Client: What surface does this antibody Fv cover? The target is a DUF2470 domain-containing protein from Prochlorococcus.

Target sequence: MKEEELNSEVCDRICKHMNEDHQDAINQYALHYGKITEFKNVIMKTLNSEYLELETDKELIQINFDHTLKDSEDAHKTLIHMLKTISKQC

Starting design: VH: QVQLVQSGAEVKKPGSSVKVSCKASGGIFSRLAISWVRQAPGQGLEWMGGIDLYFEIINYAQKFQGRVTITADESTSTAYMELSSLRSEDTAVYYCARMRDSRNNYYFDVWGKGTTVTVSS VL: QSVLTQPPSVSAAPGQKVTISCSGSSSNIGLYGVSWYQQLPGTAPKLLIYDNNKRASGIPDRFSGSKSGTSATLGITGLQTGDEADYYCGTRDESLNELVVFGGGTKLTVL

Co-folded model of the target and the binder:
């Protein structure tokens, strides 16, 4: 598994991939972690070692990670864990 | 430019199992989501389940829960669908397809050519 | 049978227009986007429309989609003999907890 430092280029690639291929996951993050129920669209605007930001048609939502992300592998595993946590509570 | 190549036709006895392969090329395999859709002769399309390789999540349609197993092998870029306890009603063409995710819509934009499975005594 | 209902068949002459309906419920089309697939005889399905009204890459603009309430519609104008195929709608269903359910299919005959 390839590990990369979470610089702006790597974080932008993660957001691009999420926005292009995983829009349902982003919606679920907004609903569950952002605690909002009505929005028309949402994108992942920012990711860094401390949080991700979701931009909706109404507001910007910051979701803090439960730890400081070490690298791109940790970011990936954390995004997986966050989504699977939602599935367990439903 | 993702392409999906499926394994060849199979003839099976009732009560046995079948495992169909779906080899992906032209993309990053670990970022794909692959679903399985079957079509009995003269019938419509039926979603069986799928695997999201990025999120490491597998979903099964209720009708097939307990009989279908979906797996993947990253080293060969190949997804598999195994259907157990075969019955004559399982005679069908089995497609693999790449699943995409737009806002509130899952859809299949790349399809394999299908694998014919015949279950007969 | 399917929670999504399509007419079994439709027909029209070359150059004409047809619409194909897909009727669902508040647990599927009422909540989620609709996709449409064309299946030519003896071939795998091909994506035409996703997210209600977005055309897949390479699909000409004579194919269109729309959604109203719990129903969706595929429109085909300028019919060609090569459009003779089976057409399927698909969407997510919340009650079944299934990522995709398909309609029963509609056979289009071009006379």

Consultant: A mostly helical patch, from His17 to Asn27 and from His76 to Lys84. VH Tyr54 and Phe55 lie against histidines and hydrophobic side chains, while CDR-H3 and VL Arg92 meet the target's acidic Asp21 and Asp24. Numbering is sequential along each chain. Every structure and binding effect here is computed, not measured.

Client: Do VH Arg31Asp and Arg103Gly together improve binding to the target?

Consultant: Yes, in the prediction, and the pair becomes the running best. Asp31 still rests against the target's His17, though without arginine's hydrogen bond. Gly103 gives up the contact with target Asn41 and only grazes Gln23, Asp24 and Asn27. Lost contacts don't explain a gain, and neither mutation can be credited alone.

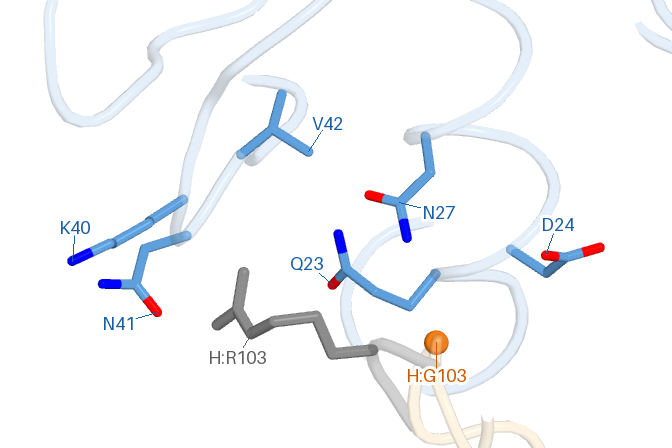
VH Arg103Gly near target Gln23, Asp24, Asn27 and Asn41, with the old side chain in gray, the new in orange and target residues in blue. Throughout, dashed lines are the polar contacts of just the one model drawn; the text follows the consensus of the predictions, so the two can differ.

Client: Any binding penalty from VH Asp31Tyr with Asn104Arg?

Consultant: None predicted, and no bonus either, so the running best stands. Tyr31 keeps the contact with target His17 and reaches Met1, while neither Asn104 nor Arg104 engages the target steadily here. The extra reach brings no net benefit.

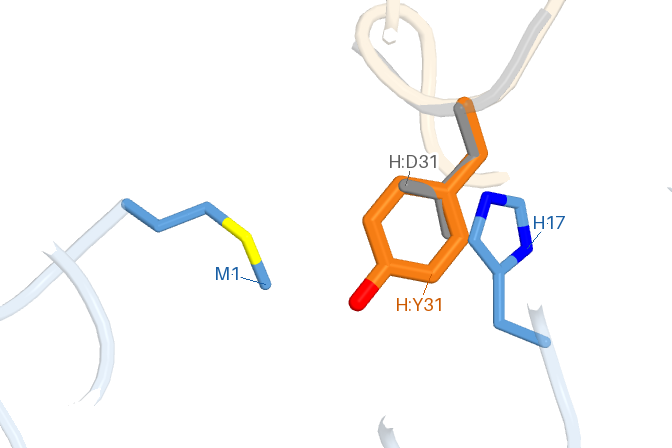
VH Asp31Tyr beside target Met1 and His17.

Client: Characterise the binding outcome of VH Asp31His with Glu56Pro.

Consultant: Impaired binding, as modelled. His31 still meets target His17, but Pro56 loses glutamate's contact with Ile80 and its backbone hydrogen bond to Lys84. Proline may constrain the loop awkwardly. Elsewhere VH Asp52 gains a hydrogen bond to target His22, and VH Asp101 settles against Asp21, without making up the difference.

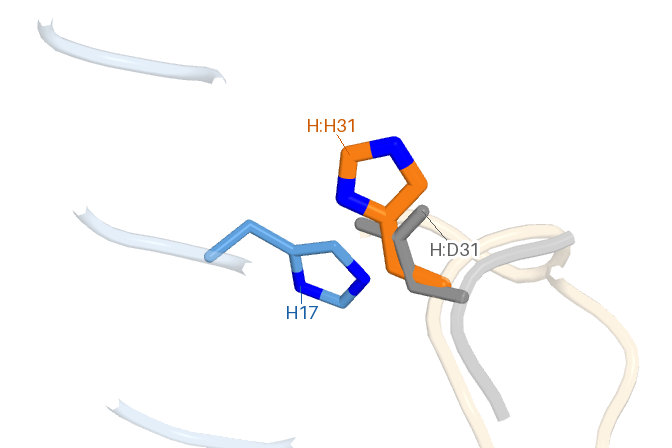
VH Asp31His beside target His17.

Client: Does VH Asp31Asn with VL Arg92Ile improve binding?

Consultant: No, predicted binding is far worse, and the antibody cannot be placed reliably. Asp31 touches target His17 in the running best, and Arg92 forms a salt bridge with Asp24. Isoleucine cannot pair with that charge, which makes it the likelier cause, though this round doesn't separate the two.

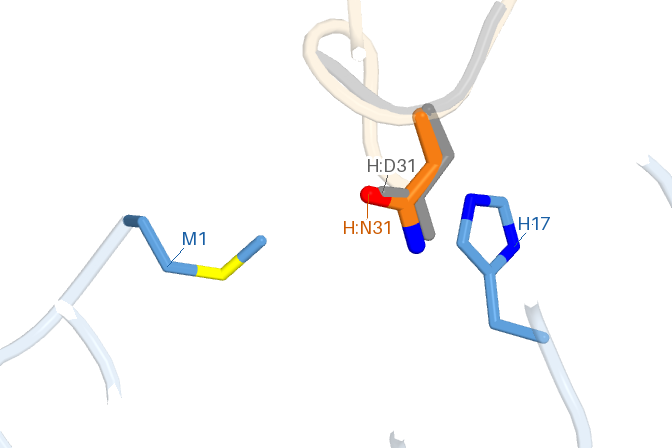
VH Asp31Asn near target Met1 and His17.

Client: Any penalty from VH Tyr54Leu?

Consultant: Yes, a large predicted penalty, with no trustworthy arrangement of the complex. Tyr54 sits among the target's His17, Met18, His22 and His76, and its backbone hydrogen-bonds to His76. Leucine is hydrophobic but smaller and branched, so the site probably needs a broad, flat ring.

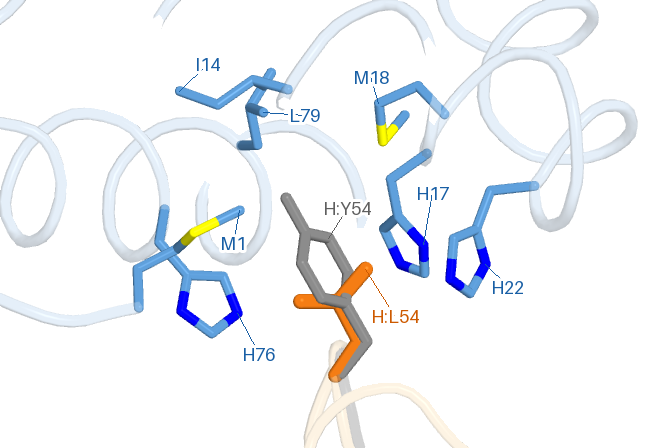
VH Tyr54Leu laid onto the earlier design's pose, near target His17, Met18, His22 and His76.

Client: How would you characterise VH Ser102Asp?

Consultant: Impaired binding is the prediction. Both residues merely brush target Gln23, so the contacts don't explain it. One possibility is that added negative charge is unwelcome near the target's Asp21 and Asp24.

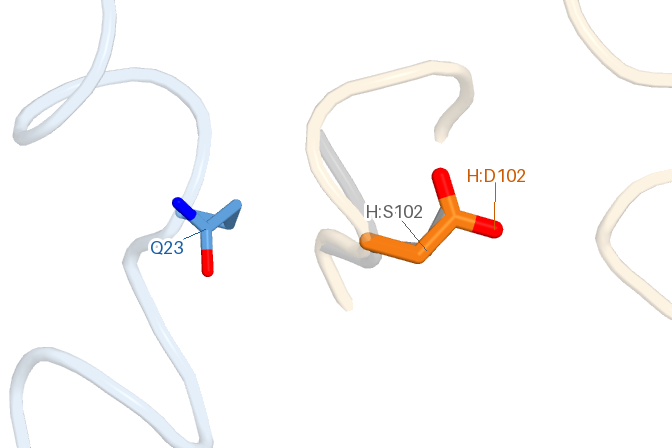
VH Ser102Asp beside target Gln23.

Client: Does VH Asp31Lys with Tyr54Phe improve binding?

Consultant: No, it makes computed binding worse. Lys31 still contacts target His17. Phe54 keeps tyrosine's contacts, including the backbone hydrogen bond, and adds Met1. The missing hydroxyl or the charge reversal beside His17 could be responsible, but the contacts don't tell us which.

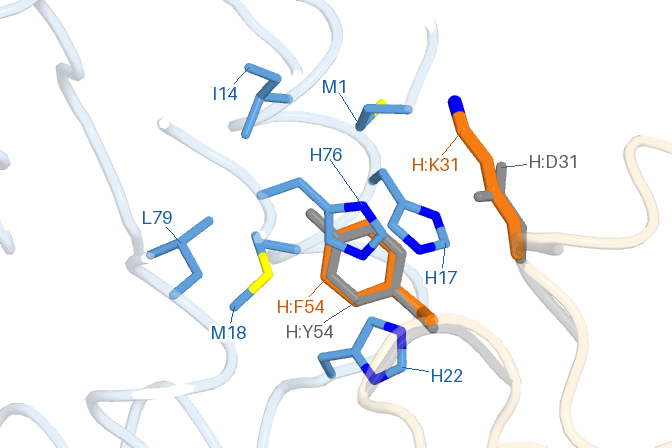
VH Tyr54Phe and Asp31Lys near target Met1, His17, Met18, His22 and His76.

Client: Is there a penalty for VH Tyr54Thr?

Consultant: Yes, a severe one in the prediction, which finds no dependable binding position. Threonine has a hydroxyl but is far too short to span the target's Met18 and surrounding histidines as tyrosine does. As with leucine, the loss of the ring is the likely problem.

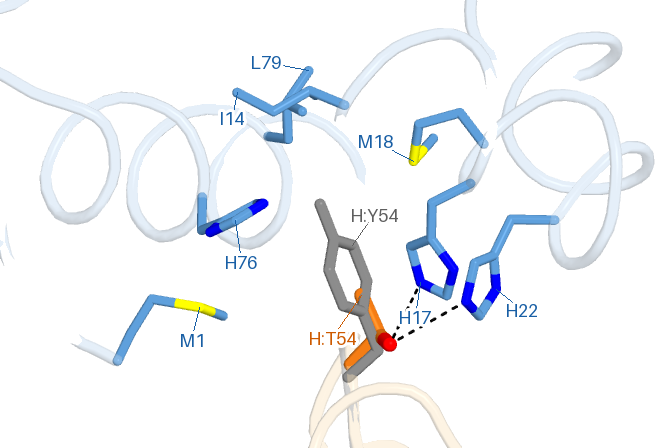
VH Tyr54Thr near target His17, Met18, His22 and His76.

Client: Characterise the outcome of VH Tyr54Trp.

Consultant: Greatly improved predicted binding, and a new running best. Trp54 retains the contacts with target His17, Met18, His22 and His76, along with the backbone hydrogen bond, and extends to Leu79. Its larger ring system probably fills the site more completely, offering a flat face to the histidines and burying more hydrophobic surface.

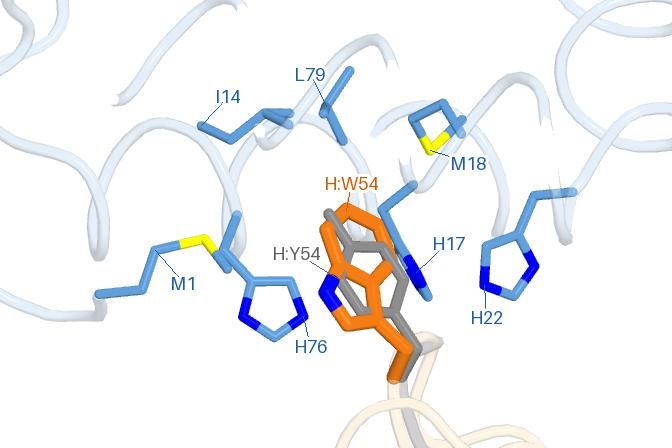
VH Tyr54Trp among target His17, Met18, His22, His76 and Leu79.

Client: Do VH Ala33Met and Met99Leu improve binding?

Consultant: Yes, as modelled, and both carry forward. Ala33 has no stable contact with the target, whereas the longer methionine reaches His22. VH Asp101 also gains contact with target Asp21. Position 99 stays clear of the target with either residue, but could influence the loop's shape, so I can't credit Met33 alone.

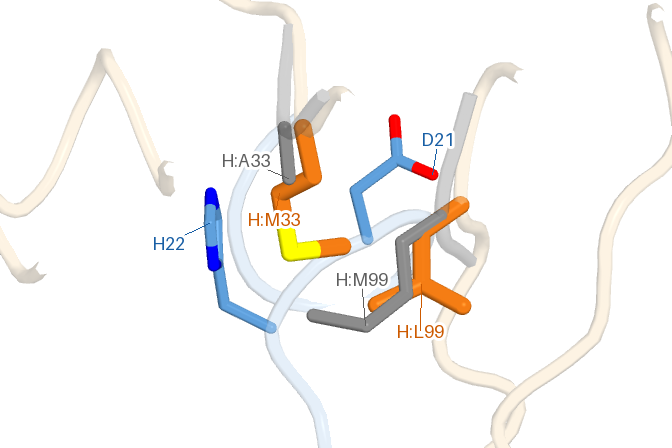
VH Ala33Met and Met99Leu near target Asp21 and His22.

Client: Any binding penalty from VH Trp54Gln with Glu56Trp?

Consultant: Yes, a heavy predicted penalty, and no credible pose. Gln54 removes the ring that spans the target's histidines, Met18 and Leu79, while Trp56 puts bulk where glutamate meets Ile80 and Lys84. The earlier rounds suggest that losing the ring could be enough, though Trp56 may contribute.

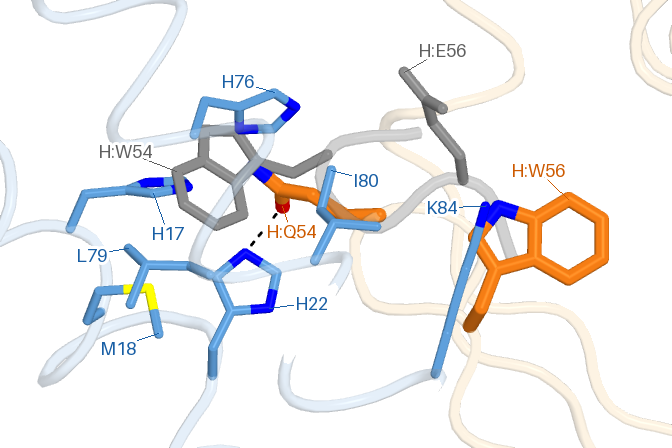
VH Trp54Gln and Glu56Trp near target Met18, His22, His76, Leu79, Ile80 and Lys84.

Client: How would you characterise VH Asp101Gln?

Consultant: Improved binding in the prediction, making this the running best. Asp101 hydrogen-bonds to the backbone of target Gln23 and Asp24, but holds a negative charge between two acids. Gln101 keeps those bonds and adds one to Asp24 and another, through its own backbone, to Asp21, while losing contact with His22. A neutral amide that can donate hydrogen bonds probably suits this acidic stretch better. Nearby, VH Met33 shifts from target His22 to Asp21, and VH Asn104 gains a hydrogen bond to Asn27.

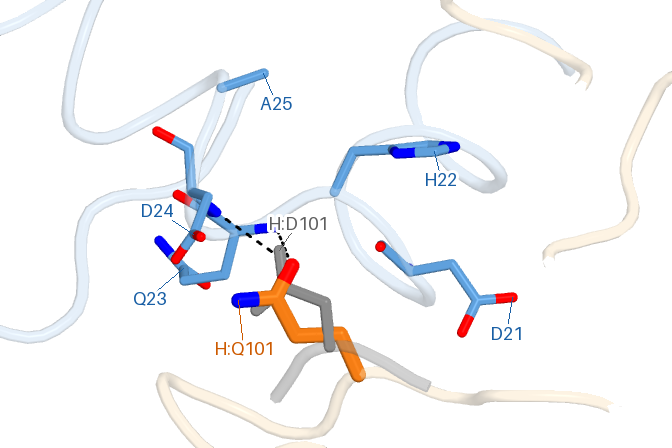
VH Asp101Gln beside target Asp21, His22, Gln23 and Asp24.

Client: Does VH Arg100Asn with VL Arg92Tyr improve binding?

Consultant: No, predicted binding is much worse, and the pose becomes uncertain. Arg100 forms a salt bridge with target Asp21, and Arg92 with Asp24. Both replacements are neutral, so those acids lose their positive partners together. That is the probable cause, although each mutation's share is unknown.

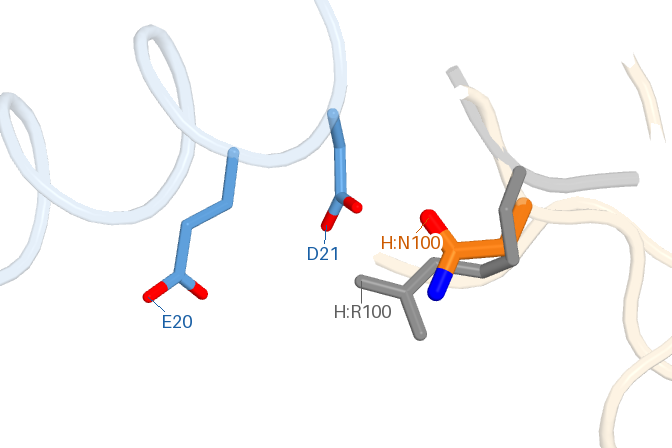
VH Arg100Asn near target Glu20 and Asp21.

Client: Any penalty from VH Asp52Tyr?

Consultant: Yes, a large one, as computed. Asp52 only skims target His22, and Tyr52 makes no lasting contact. So small a contact change doesn't account for the loss. The bulky ring may disturb the CDR-H2 loop that presents Trp54 and Phe55.

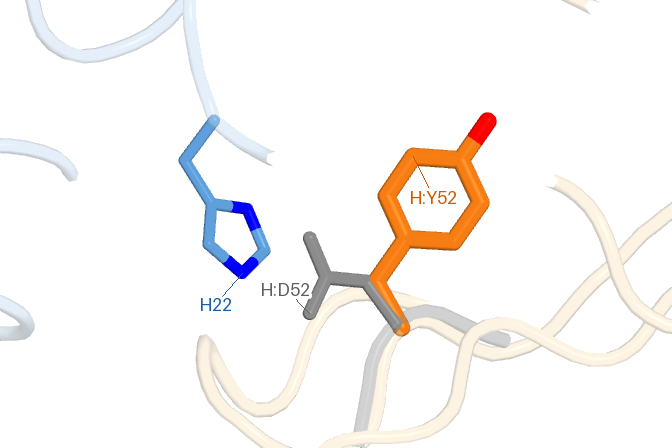
VH Asp52Tyr near target His22.

Client: Characterise the binding outcome of VH Glu56Asn with VL Arg92Ile.

Consultant: Badly impaired binding is expected. Asn56 has only a glancing contact with target Ile80 and Lys84, without the backbone hydrogen bond. Ile92 gives up the salt bridge to Asp24, and VH Asn104 loses its bond to Asn27. Every variant replacing VL Arg92 fares far worse, which suggests its charge matters, but each carries a second mutation.

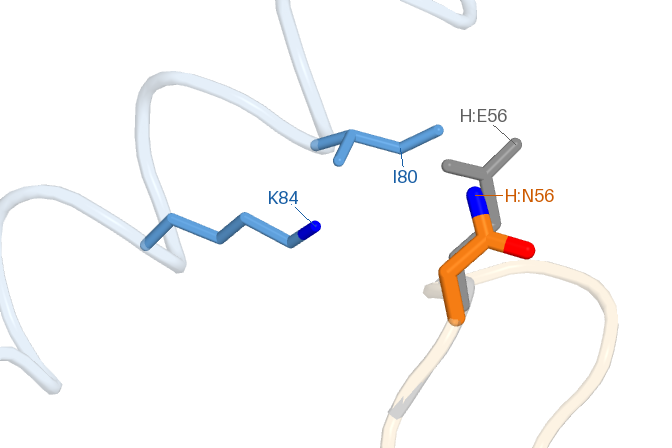
VH Glu56Asn beside target Ile80 and Lys84.

Client: Do VH Ile57Glu and Arg100Ile improve binding?

Consultant: No, they make modelled binding far worse. Ile57 lightly touches target Leu83 and Lys84, and Glu57 just brushes Leu83. Ile100 loses the salt bridge to Asp21, and that target residue also loses its contact with VH Met33 and its bond to the backbone of VH Gln101. Arg100 may hold this cluster together, though a new charge beside Leu83 could also hurt.

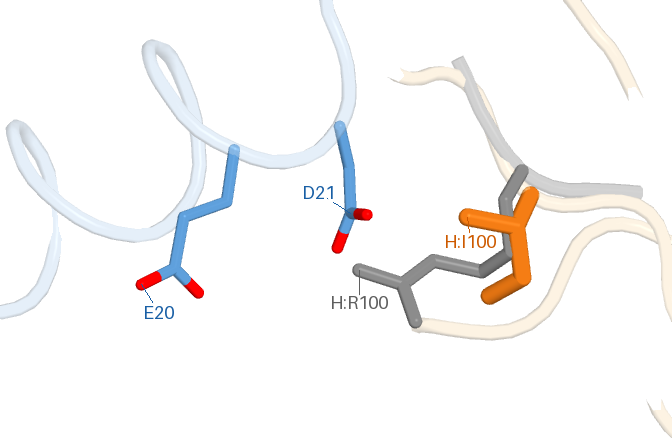
VH Arg100Ile near target Glu20 and Asp21.

Client: Is there a penalty for VH Phe55Val?

Consultant: Yes, a steep predicted penalty. Phe55 nestles among the target's Met18, His22, Ala25, Leu79, Ile80 and Leu83. Valine reaches only His22 and Leu83, probably leaving this largely hydrophobic pocket underfilled. A new contact between VH Trp54 and target Met1 doesn't compensate.

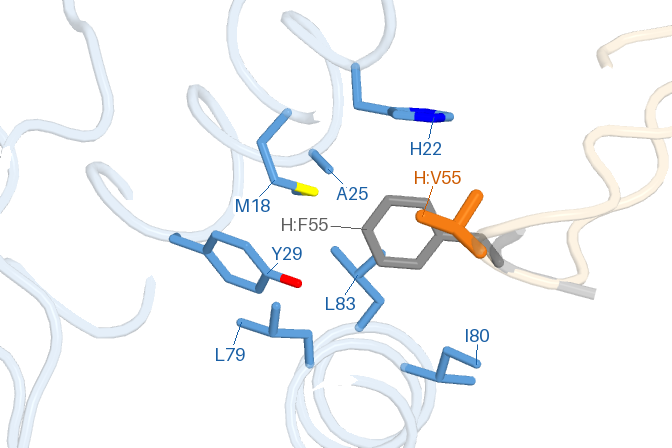
VH Phe55Val among target Met18, His22, Ala25, Leu79, Ile80 and Leu83.

Client: Characterise the outcome of VH Tyr106Phe.

Consultant: Essentially unchanged binding, as predicted, so Tyr106 stays. Phenylalanine loses the hydrogen bond to target Asp24 but still lies against it. The hydroxyl seems dispensable, perhaps because VL Arg92 and VH Gln101 already give that acid polar partners.

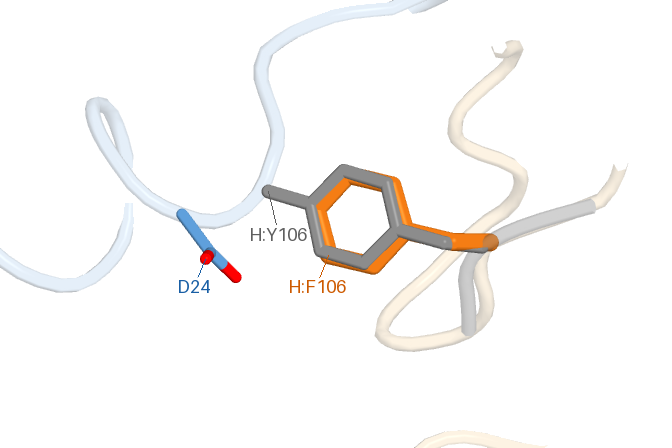
VH Tyr106Phe beside target Asp24.

Client: Which design comes out best overall?

Consultant: The one carrying VH Arg31Asp, Ala33Met, Tyr54Trp, Met99Leu, Asp101Gln and Arg103Gly, with VL unchanged. It is predicted to bind far better than the start, and its interface is modelled with confidence.

Final design: VH: QVQLVQSGAEVKKPGSSVKVSCKASGGIFSDLMISWVRQAPGQGLEWMGGIDLWFEIINYAQKFQGRVTITADESTSTAYMELSSLRSEDTAVYYCARLRQSGNNYYFDVWGKGTTVTVSS VL: QSVLTQPPSVSAAPGQKVTISCSGSSSNIGLYGVSWYQQLPGTAPKLLIYDNNKRASGIPDRFSGSKSGTSATLGITGLQTGDEADYYCGTRDESLNELVVFGGGTKLTVL

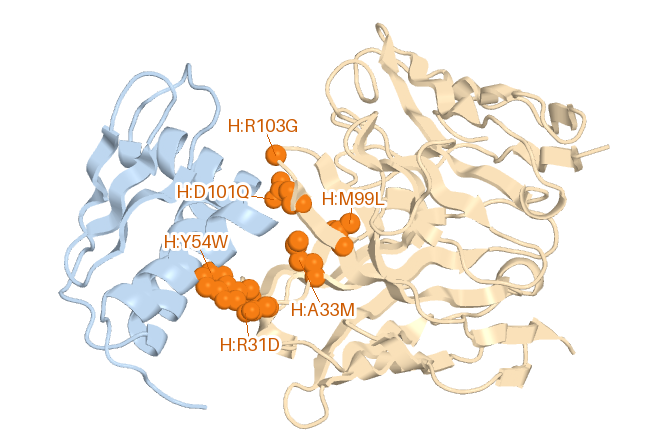
The whole final complex, with the target in pale blue, the binder in pale orange and side chains that differ from the start as orange spheres.

Client: So what does this target want from a binder?

Consultant: The predictions favor large aromatics on the patch around target Met18, His22 and Leu79, with tryptophan at VH 54 and phenylalanine at VH 55. On the acidic stretch they favor a neutral hydrogen-bonding amide at VH 101 and, judging from paired mutations, arginines at VH 100 and VL 92 to meet Asp21 and Asp24. Paired mutations also support keeping VH Glu56 against Ile80 and Lys84, and retaining VH Asp31, Met33, Leu99 and Gly103. VH 106 accepts tyrosine or phenylalanine.

They argue against smaller, non-aromatic residues at VH 54 or 55, a bulky ring at VH 52, acidic residues at VH 101 or 102, and removing the positive charges that face the target's aspartates.